The target was a copper chaperone from Hymenobacter.

Target sequence: MDQSNSSPSDLTQLVRYVLEIKSLHDDAAIVRVREVLTGLGLLVDRVEGNEVEVAAGHSAKPVTDDIDKALRKAGFELVNFTPTVG

Starting nanobody, numbered sequentially along the chain: QVQLVESGGGLVQAGGSLRLSCAASGYTSSINIMGWYRQAPGKERELVAGIVVGGGGTYYADSVKGRFTISRDNAKNTVYLQMNSLKPEDTAVYYCAALVKGPPYTQYWGQGTQVTVSS

Predicted structure:
């Protein structure tokens, strides 16, 4: 039943991105990456392998350079990012 | 500066329903997004659903689409998660979260409420 107060197709929806980040091999690294991405206004969904799935609103959509800079400052390397259509 | 209080968790049989509530208090005018995460024993915390304050956008994890509905009562600064057709794999501690505008954006967490789905 789609009695929700909002519909993804009607107005705005959160846009999902998949980020590939080098060296996400331990829990400490995952925690650090989550903190960095959250600080940029992204909702971190999950981390699997070297991929991080995040969601952002259209108006708060981060610029790729901002993500790259923040990750590099924290010692991580952004290898790729891909918007997904959900 | 933002406090989140969850309620509505409990024990339910598979196929049943629960409605979680999360009341926000404090400096709530800067909340950008509210949502629900869950964490099962031995697993990482994962995002279940999110809702943009004032903008109407929502997000659902693929595992809950069609079964869970997030909604917000603007007058009460309260977010709800209606969970239908519950499965044993939905068993987890559910955490309310609020993403507060920055710089830097800060995420606040509730204490969690246990949801247990028995087969």
């Amino acid at each position: 039943m789609d009695q929700s107060n909002s519909s993804p197709s009607d107005l705005t929806q959160l846009v999902r991105y998949v980020l590939e980040i080098k060296s996400l091999h331990d829990d400490a690294a995952i925690v650090r990456v989550r903190e960095v991405l959250t600080g940029l206004g992204l909702l971190v969904d999950r981390v699997e392998g070297n991929e991080v799935e995040v969601a952002a609103g259209h108006s708060a959509k981060p610029v790729t350079d901002d993500i790259d800079k923040a990750l590099r400052k924290a010692g991580f390397e952004l290898v790729n990012f891909t918007p997904t259509v959900g | 500066q933002v406090q989140l209080v969850e309620s509505g968790g409990g024990l339910v049989q598979a196929g049943g329903s629960l409605r979680l509530s999360c009341a926000a208090s404090g400096y709530t005018s800067s909340i950008n997004i509210m949502g629900w995460y869950r964490q099962a024993p031995g697993k990482e915390r994962e995002l279940v659903a999110g809702i943009v304050v004032g903008g109407g956008g929502t997000y659902y994890a693929d595992s809950v689409k069609g079964r869970f509905t997030i909604s917000r009562d603007n007058a009460k600064n309260t977010v709800y998660l209606q969970m239908n057709s519950l499965k044993p794999e939905d068993t987890a501690v559910y955490y309310c979260a609020a993403l507060v505008k920055g710089p830097p954006y800060t995420q606040y967490w509730g204490q969690g409420t246990q949801v247990t789905v028995s087969s």

Every structure and every judgment of binding here came from prediction, not measurement.

The first mutant, T58S/Y105R, ranked worse than the starting design, which served as the template. In the template, CDR3 residue Y105 lay against target L40 and G41 and shared a backbone hydrogen bond with G39, while CDR2 residue T58 only grazed target T12 to L14. Replacing an aromatic ring with a flexible cation may have been a poor match for the uncharged patch around target L40. However, the mutant could not be placed reliably, and the two edits were not separated.

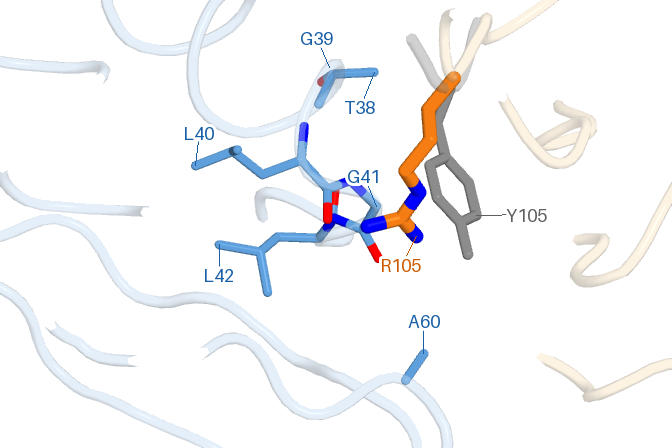
Y105R laid onto the template's pose near target G39, L40 and G41, with the old side chain gray, the new one orange and target residues blue. In every panel, a dashed line is a polar contact in that particular model; some don't hold up in repeat predictions, and the text doesn't count them.

G57R/L99F underperformed the template in silico. Binder G57, in CDR2, had made only glancing contact with target T12 and Q13, and L99, in CDR3, had rested on target G41 and L43. Both edits added bulk, so crowding was plausible at either site, but no dependable model of the complex emerged to show it.

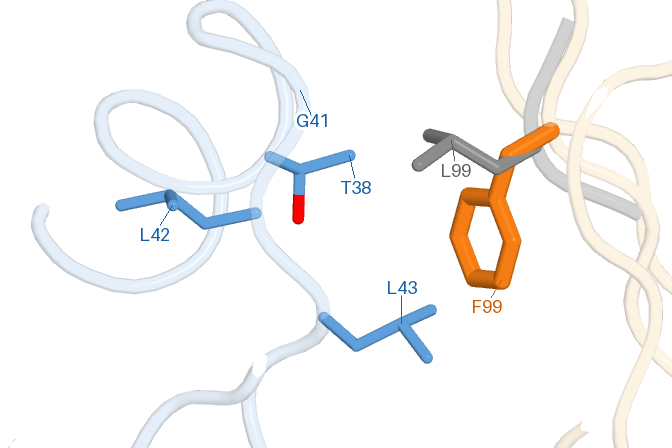
L99F superimposed on the template's pose beside target T38, G41, L42 and L43.

Y105Q was predicted to bind worse than the template, and its position on the target was uncertain. Glutamine has the same backbone groups as tyrosine and could in principle keep the hydrogen bond to target G39. The loss therefore pointed to the side chain: a polar amide probably covered target L40 and G41 less well than a broad ring.

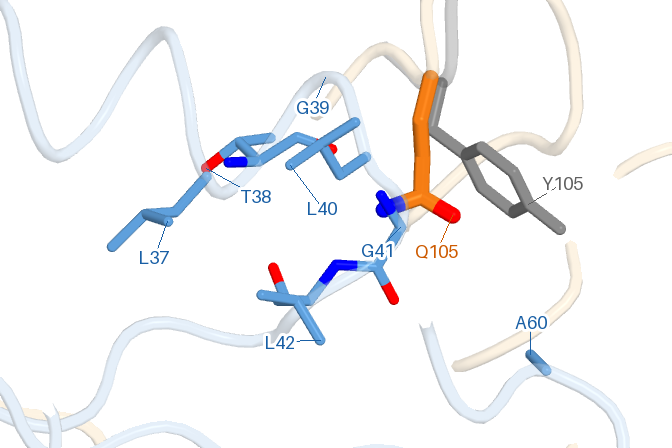
Y105Q laid onto the template's pose, with target L37 to L42 and A60.

L99F alone was predicted to destabilize the complex, so this edit was harmful even without G57R. Leucine and phenylalanine are both hydrophobic, which suggested a problem of shape. The larger, rigid ring may not have fitted where leucine met target G41 and L43, although the new contacts could not be established.

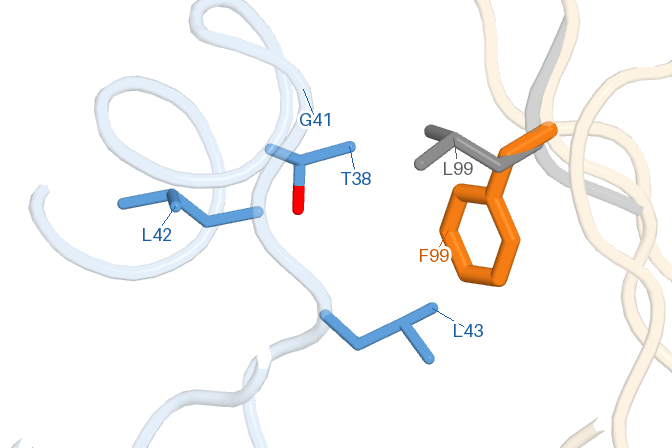
The single edit L99F, overlaid on the template's pose near target G41 and L43.

V52E/V53I, in CDR2, ranked far better and became the new template. Binder V52 had simply touched target L14. E52 kept that contact, reached target G57, and formed hydrogen bonds to the backbone of target H58 and S59. Glutamate suits such a site because its methylene groups can lie along a nonpolar neighbor while its carboxylate accepts bonds from backbone NH groups. In the framework, binder L47 also gained a backbone hydrogen bond to target D45. Position 53 had no consistent target contact before or after, so E52 was the likelier source of the gain, though neither edit was tried alone.

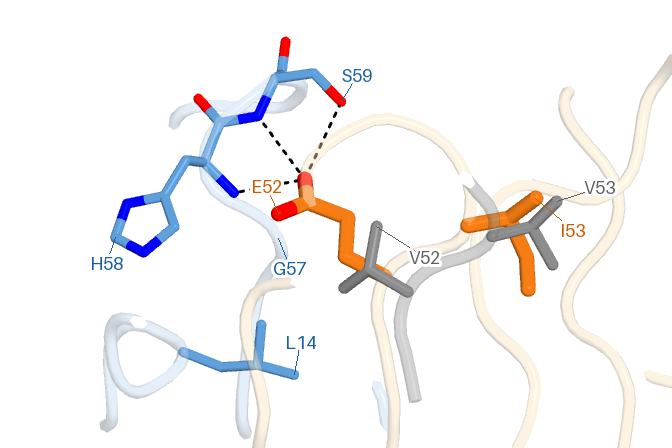
V52E/V53I with target L14, G57, H58 and S59.

T58I/L99F was expected to reduce affinity sharply relative to this template. Binder T58 now formed backbone-to-backbone hydrogen bonds with target T12 and L14, much as neighboring strands do. Isoleucine might have disturbed that pairing, but the mutant gave no trustworthy pose. Since L99F had already been unfavorable by itself, the share due to T58I remained unknown.

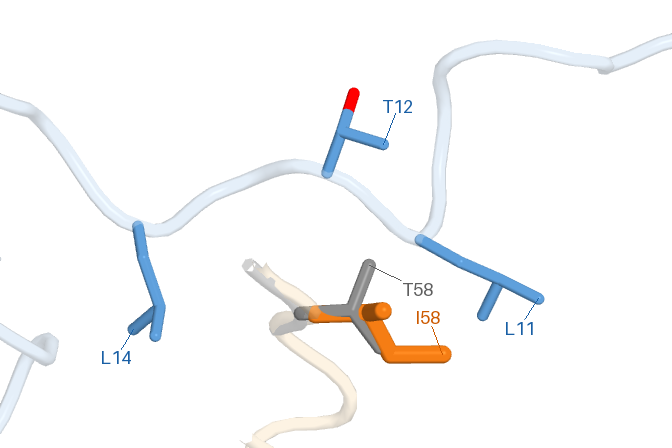
T58I beside target L11, T12 and L14.

Y105H ranked worse than the template. Histidine preserved the backbone hydrogen bond to target G39 and still lay against G39 and G41, but it lost tyrosine's contact with L40. A new salt bridge between binder E44 and target R34 did not make up the difference. Glycines leave the backbone exposed for a flat ring to cover, and the smaller, more polar imidazole apparently spanned too little of this patch.

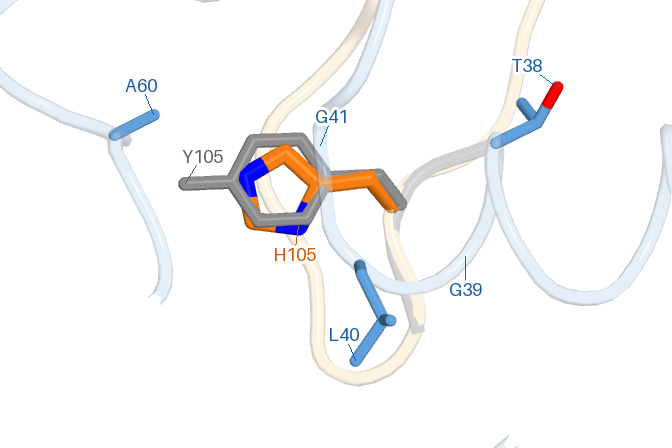
Y105H against target G39, L40 and G41, with T38 and A60 also drawn.

E52K/T58I was predicted to bind far worse, and no reliable arrangement of the complex was found. Lysine reversed the charge at binder position 52 and could not accept hydrogen bonds from the backbone of target H58 and S59 as glutamate could. That was a reasonable explanation, but T58I could also have upset the pairing with target T12 and L14.

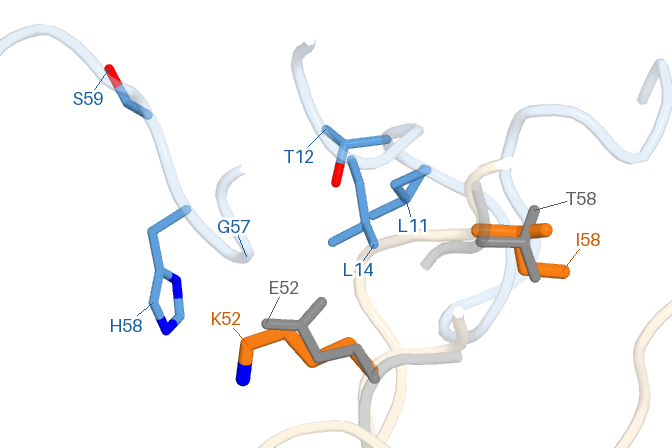
E52K/T58I with target L11, T12, L14 and G57 to S59.

I33R/Y105N underperformed by a wide margin in silico. In the template, CDR1 residue I33 made a hydrophobic contact with target L43. The mutant put a long, charged side chain there and also removed the ring that had covered target G39 to G41. Either change could have cost nonpolar contact, and the modelled complex was too uncertain to distinguish them.

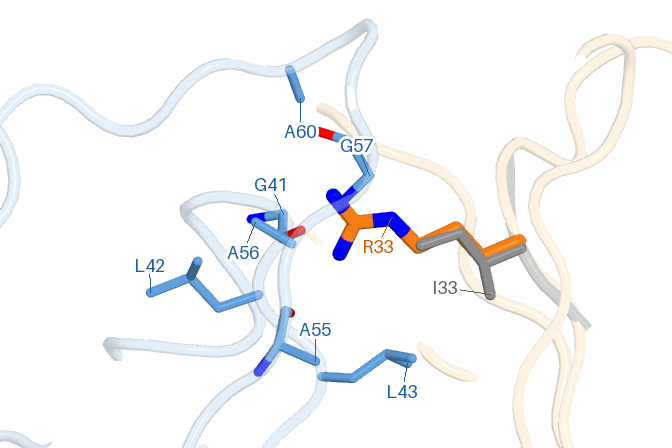
I33R laid onto the template's pose near target G41 to L43 and A55 to G57.

G57S was predicted to stabilize the complex and was carried forward in the template. Glycine had only brushed target T12 and L14, whereas serine settled against T12, Q13 and L14 and formed a hydrogen bond to the backbone of L11. Its small hydroxyl side chain seemed to extend the contact that neighboring binder T58 already made along this target loop, without demanding much room.

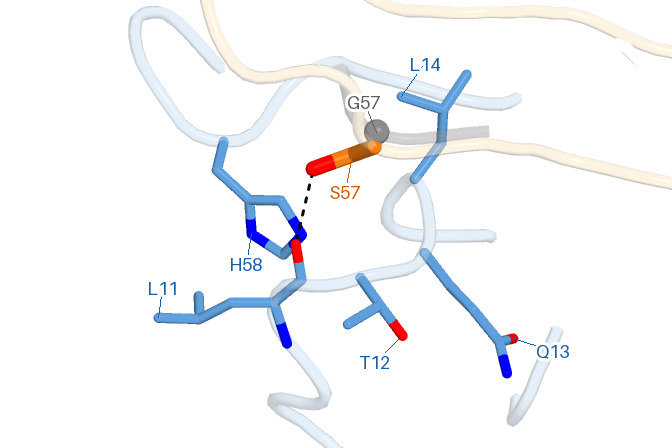
G57S alongside target L11 to L14 and H58.

With T58Y, the design ranked worse than the new template. The backbone pairing with target T12 and L14 survived, but an additional hydrogen bond from threonine to the T12 backbone disappeared, as did the bond from binder S57 to target L11. Threonine holds its hydroxyl close to the main chain, and tyrosine probably held its own too far away to substitute. An edit could thus cost a neighbor's contact as well as its own.

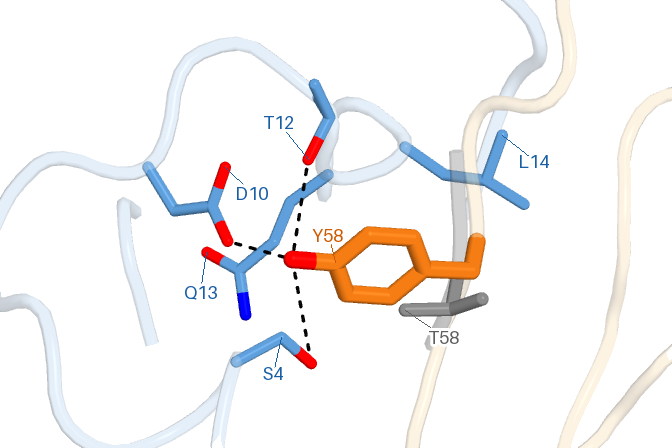
T58Y with target S4, D10 and T12 to L14.

S57E/K101R was expected to reduce affinity. Binder E57 gave up serine's hydrogen bond to target L11 and its contact with L14, and bonded instead to the backbone and side chain of target H58. Meanwhile, binder E52 lost its own bond to the H58 backbone, suggesting that the two carboxylates competed for one site. Neither lysine nor arginine at binder position 101 touched the target consistently, although an indirect effect could not be excluded.

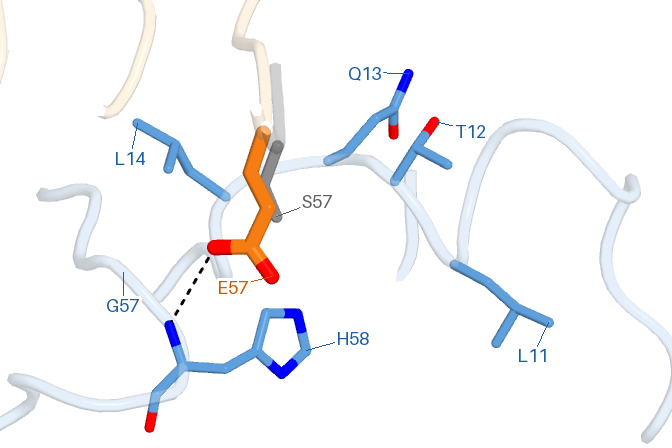
S57E with target L11 to L14, G57 and H58.

I33V/E52Y ranked far worse and could not be positioned with confidence. In this template, binder I33 touched target L14, while E52 lay against target G57 and bonded to H58 and S59. Valine shortened one side chain, and tyrosine replaced the other's carboxylate with a bulky ring. The second change was chemically more drastic, but the pair did not isolate it.

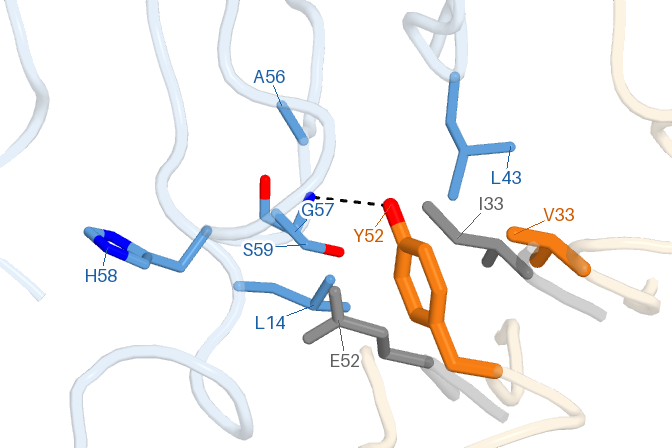
I33V/E52Y near target L14, L43 and A56 to S59.

E52F was predicted to destabilize the complex severely. Although its pose was unresolved, this single edit showed how much the template depended on E52. Phenylalanine offered ample nonpolar surface but no side-chain acceptor for target H58 and S59, which supported the inference that this site rewarded hydrogen bonding over bulk.

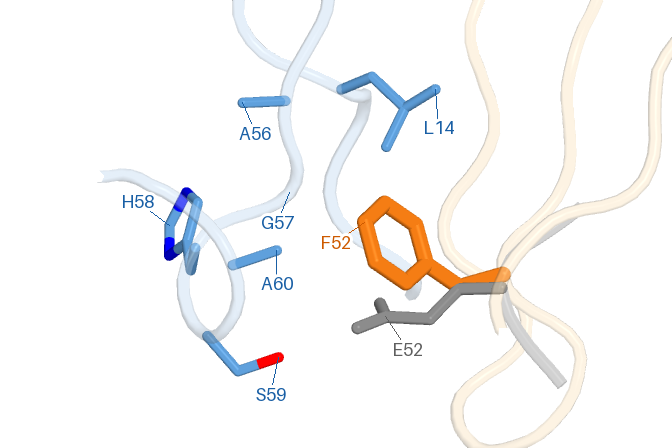
E52F beside target L14 and A56 to A60.

Y105L greatly underperformed the template in silico, leaving no credible pose to inspect. Leucine is hydrophobic, but it is branched and shorter than tyrosine. Hydrophobicity alone therefore seemed insufficient at target G39 to G41. Together with the glutamine and histidine results, this suggested a need for a large, flat side chain, though any role of the tyrosine hydroxyl was not tested separately.

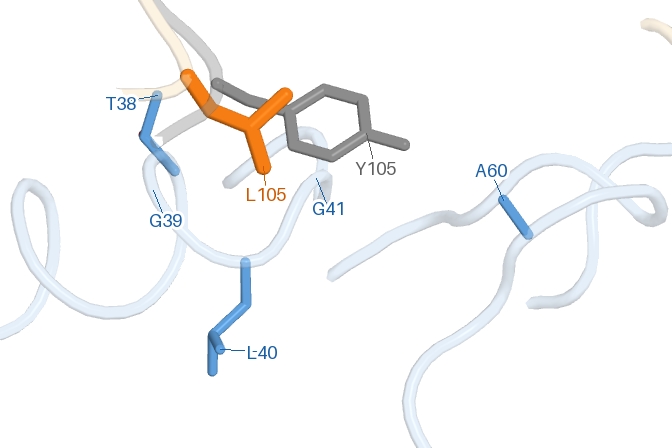
Y105L overlaid on the template's pose at target T38 to G41 and A60.

E52F/S57E was predicted to bind far worse. In an earlier mutant, binder E57 had reached target H58, yet a glutamate there did not rescue the loss of E52. The new contacts could not be assigned, but the pair removed both the carboxylate that had engaged target H58 and S59 and the serine that had bonded to L11.

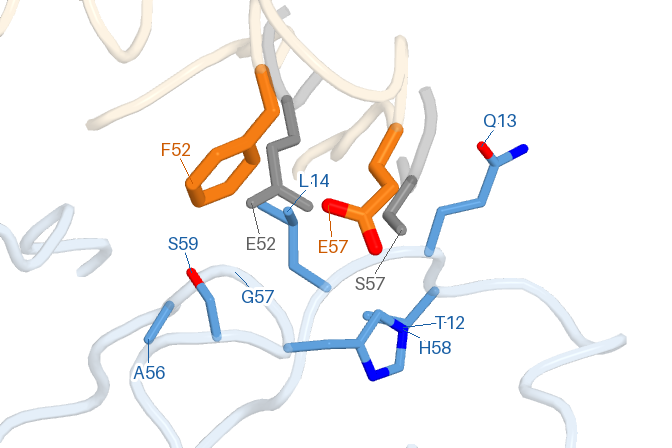
E52F/S57E with target T12 to L14 and A56 to S59.

N32D/I33T, in CDR1, was expected to enhance affinity, and both edits were kept. Binder N32 had scarcely reached target S59, whereas D32 formed a hydrogen bond with it, plausibly because a carboxylate is a stronger acceptor than an amide. T33 rested on target L43, whereas I33 in the template had touched L14. In CDR3, L99 gained contact with target L42 and Q107 with target T38, hinting at a small resettling of the interface. The gain could not be assigned to either edit alone.

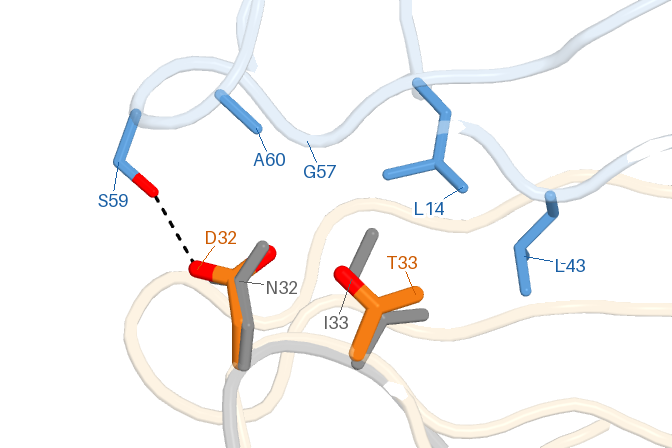
N32D/I33T with target L14, L43, G57, S59 and A60.

The best design overall carried N32D/I33T/V52E/V53I/G57S and ranked far better than the starting nanobody.

Final sequence: QVQLVESGGGLVQAGGSLRLSCAASGYTSSIDTMGWYRQAPGKERELVAGIEIGGGSTYYADSVKGRFTISRDNAKNTVYLQMNSLKPEDTAVYYCAALVKGPPYTQYWGQGTQVTVSS

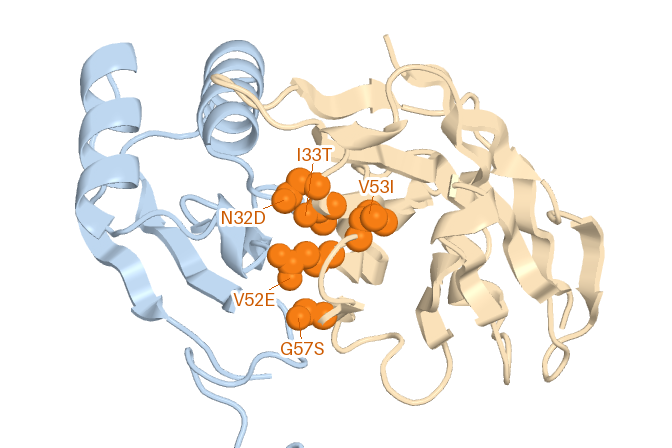
The whole final complex, with the target pale blue, the binder pale orange and the side chains that differ from the start as orange spheres.

Against this target, the predictions favored a binder that offered hydrogen-bond partners to two stretches, L11 to L14 and G57 to S59. Target H58 and S59 were best served by glutamate at binder position 52, introduced together with I53. Aspartate at 32 added a bond to target S59, in a favored pair with threonine at 33. Along target L11 to L14, the preference was for small hydroxyl residues, serine at binder position 57 and threonine at 58, with the latter pairing backbone to backbone.

In CDR3, the predictions favored keeping the original shapes: tyrosine at 105 over target G39 to G41, and leucine at 99 against target G41 to L43. Other binder residues supported the final modelled interface but were never varied. These included Y37 and L47 along target L43 to D45, E46 in a salt bridge with target R46, and Y59 against target L14, R16, E53 and A55.

The clearest things to avoid, each disfavored in the predictions as a single edit, were phenylalanine at binder position 52 or 99, tyrosine at 58, and glutamine, histidine or leucine at 105. Lysine or tyrosine at 52, long charged residues at 57, serine or isoleucine at 58, arginine or valine at 33, and arginine or asparagine at 105 appeared only in double mutants that ranked worse, so the case against each was less direct.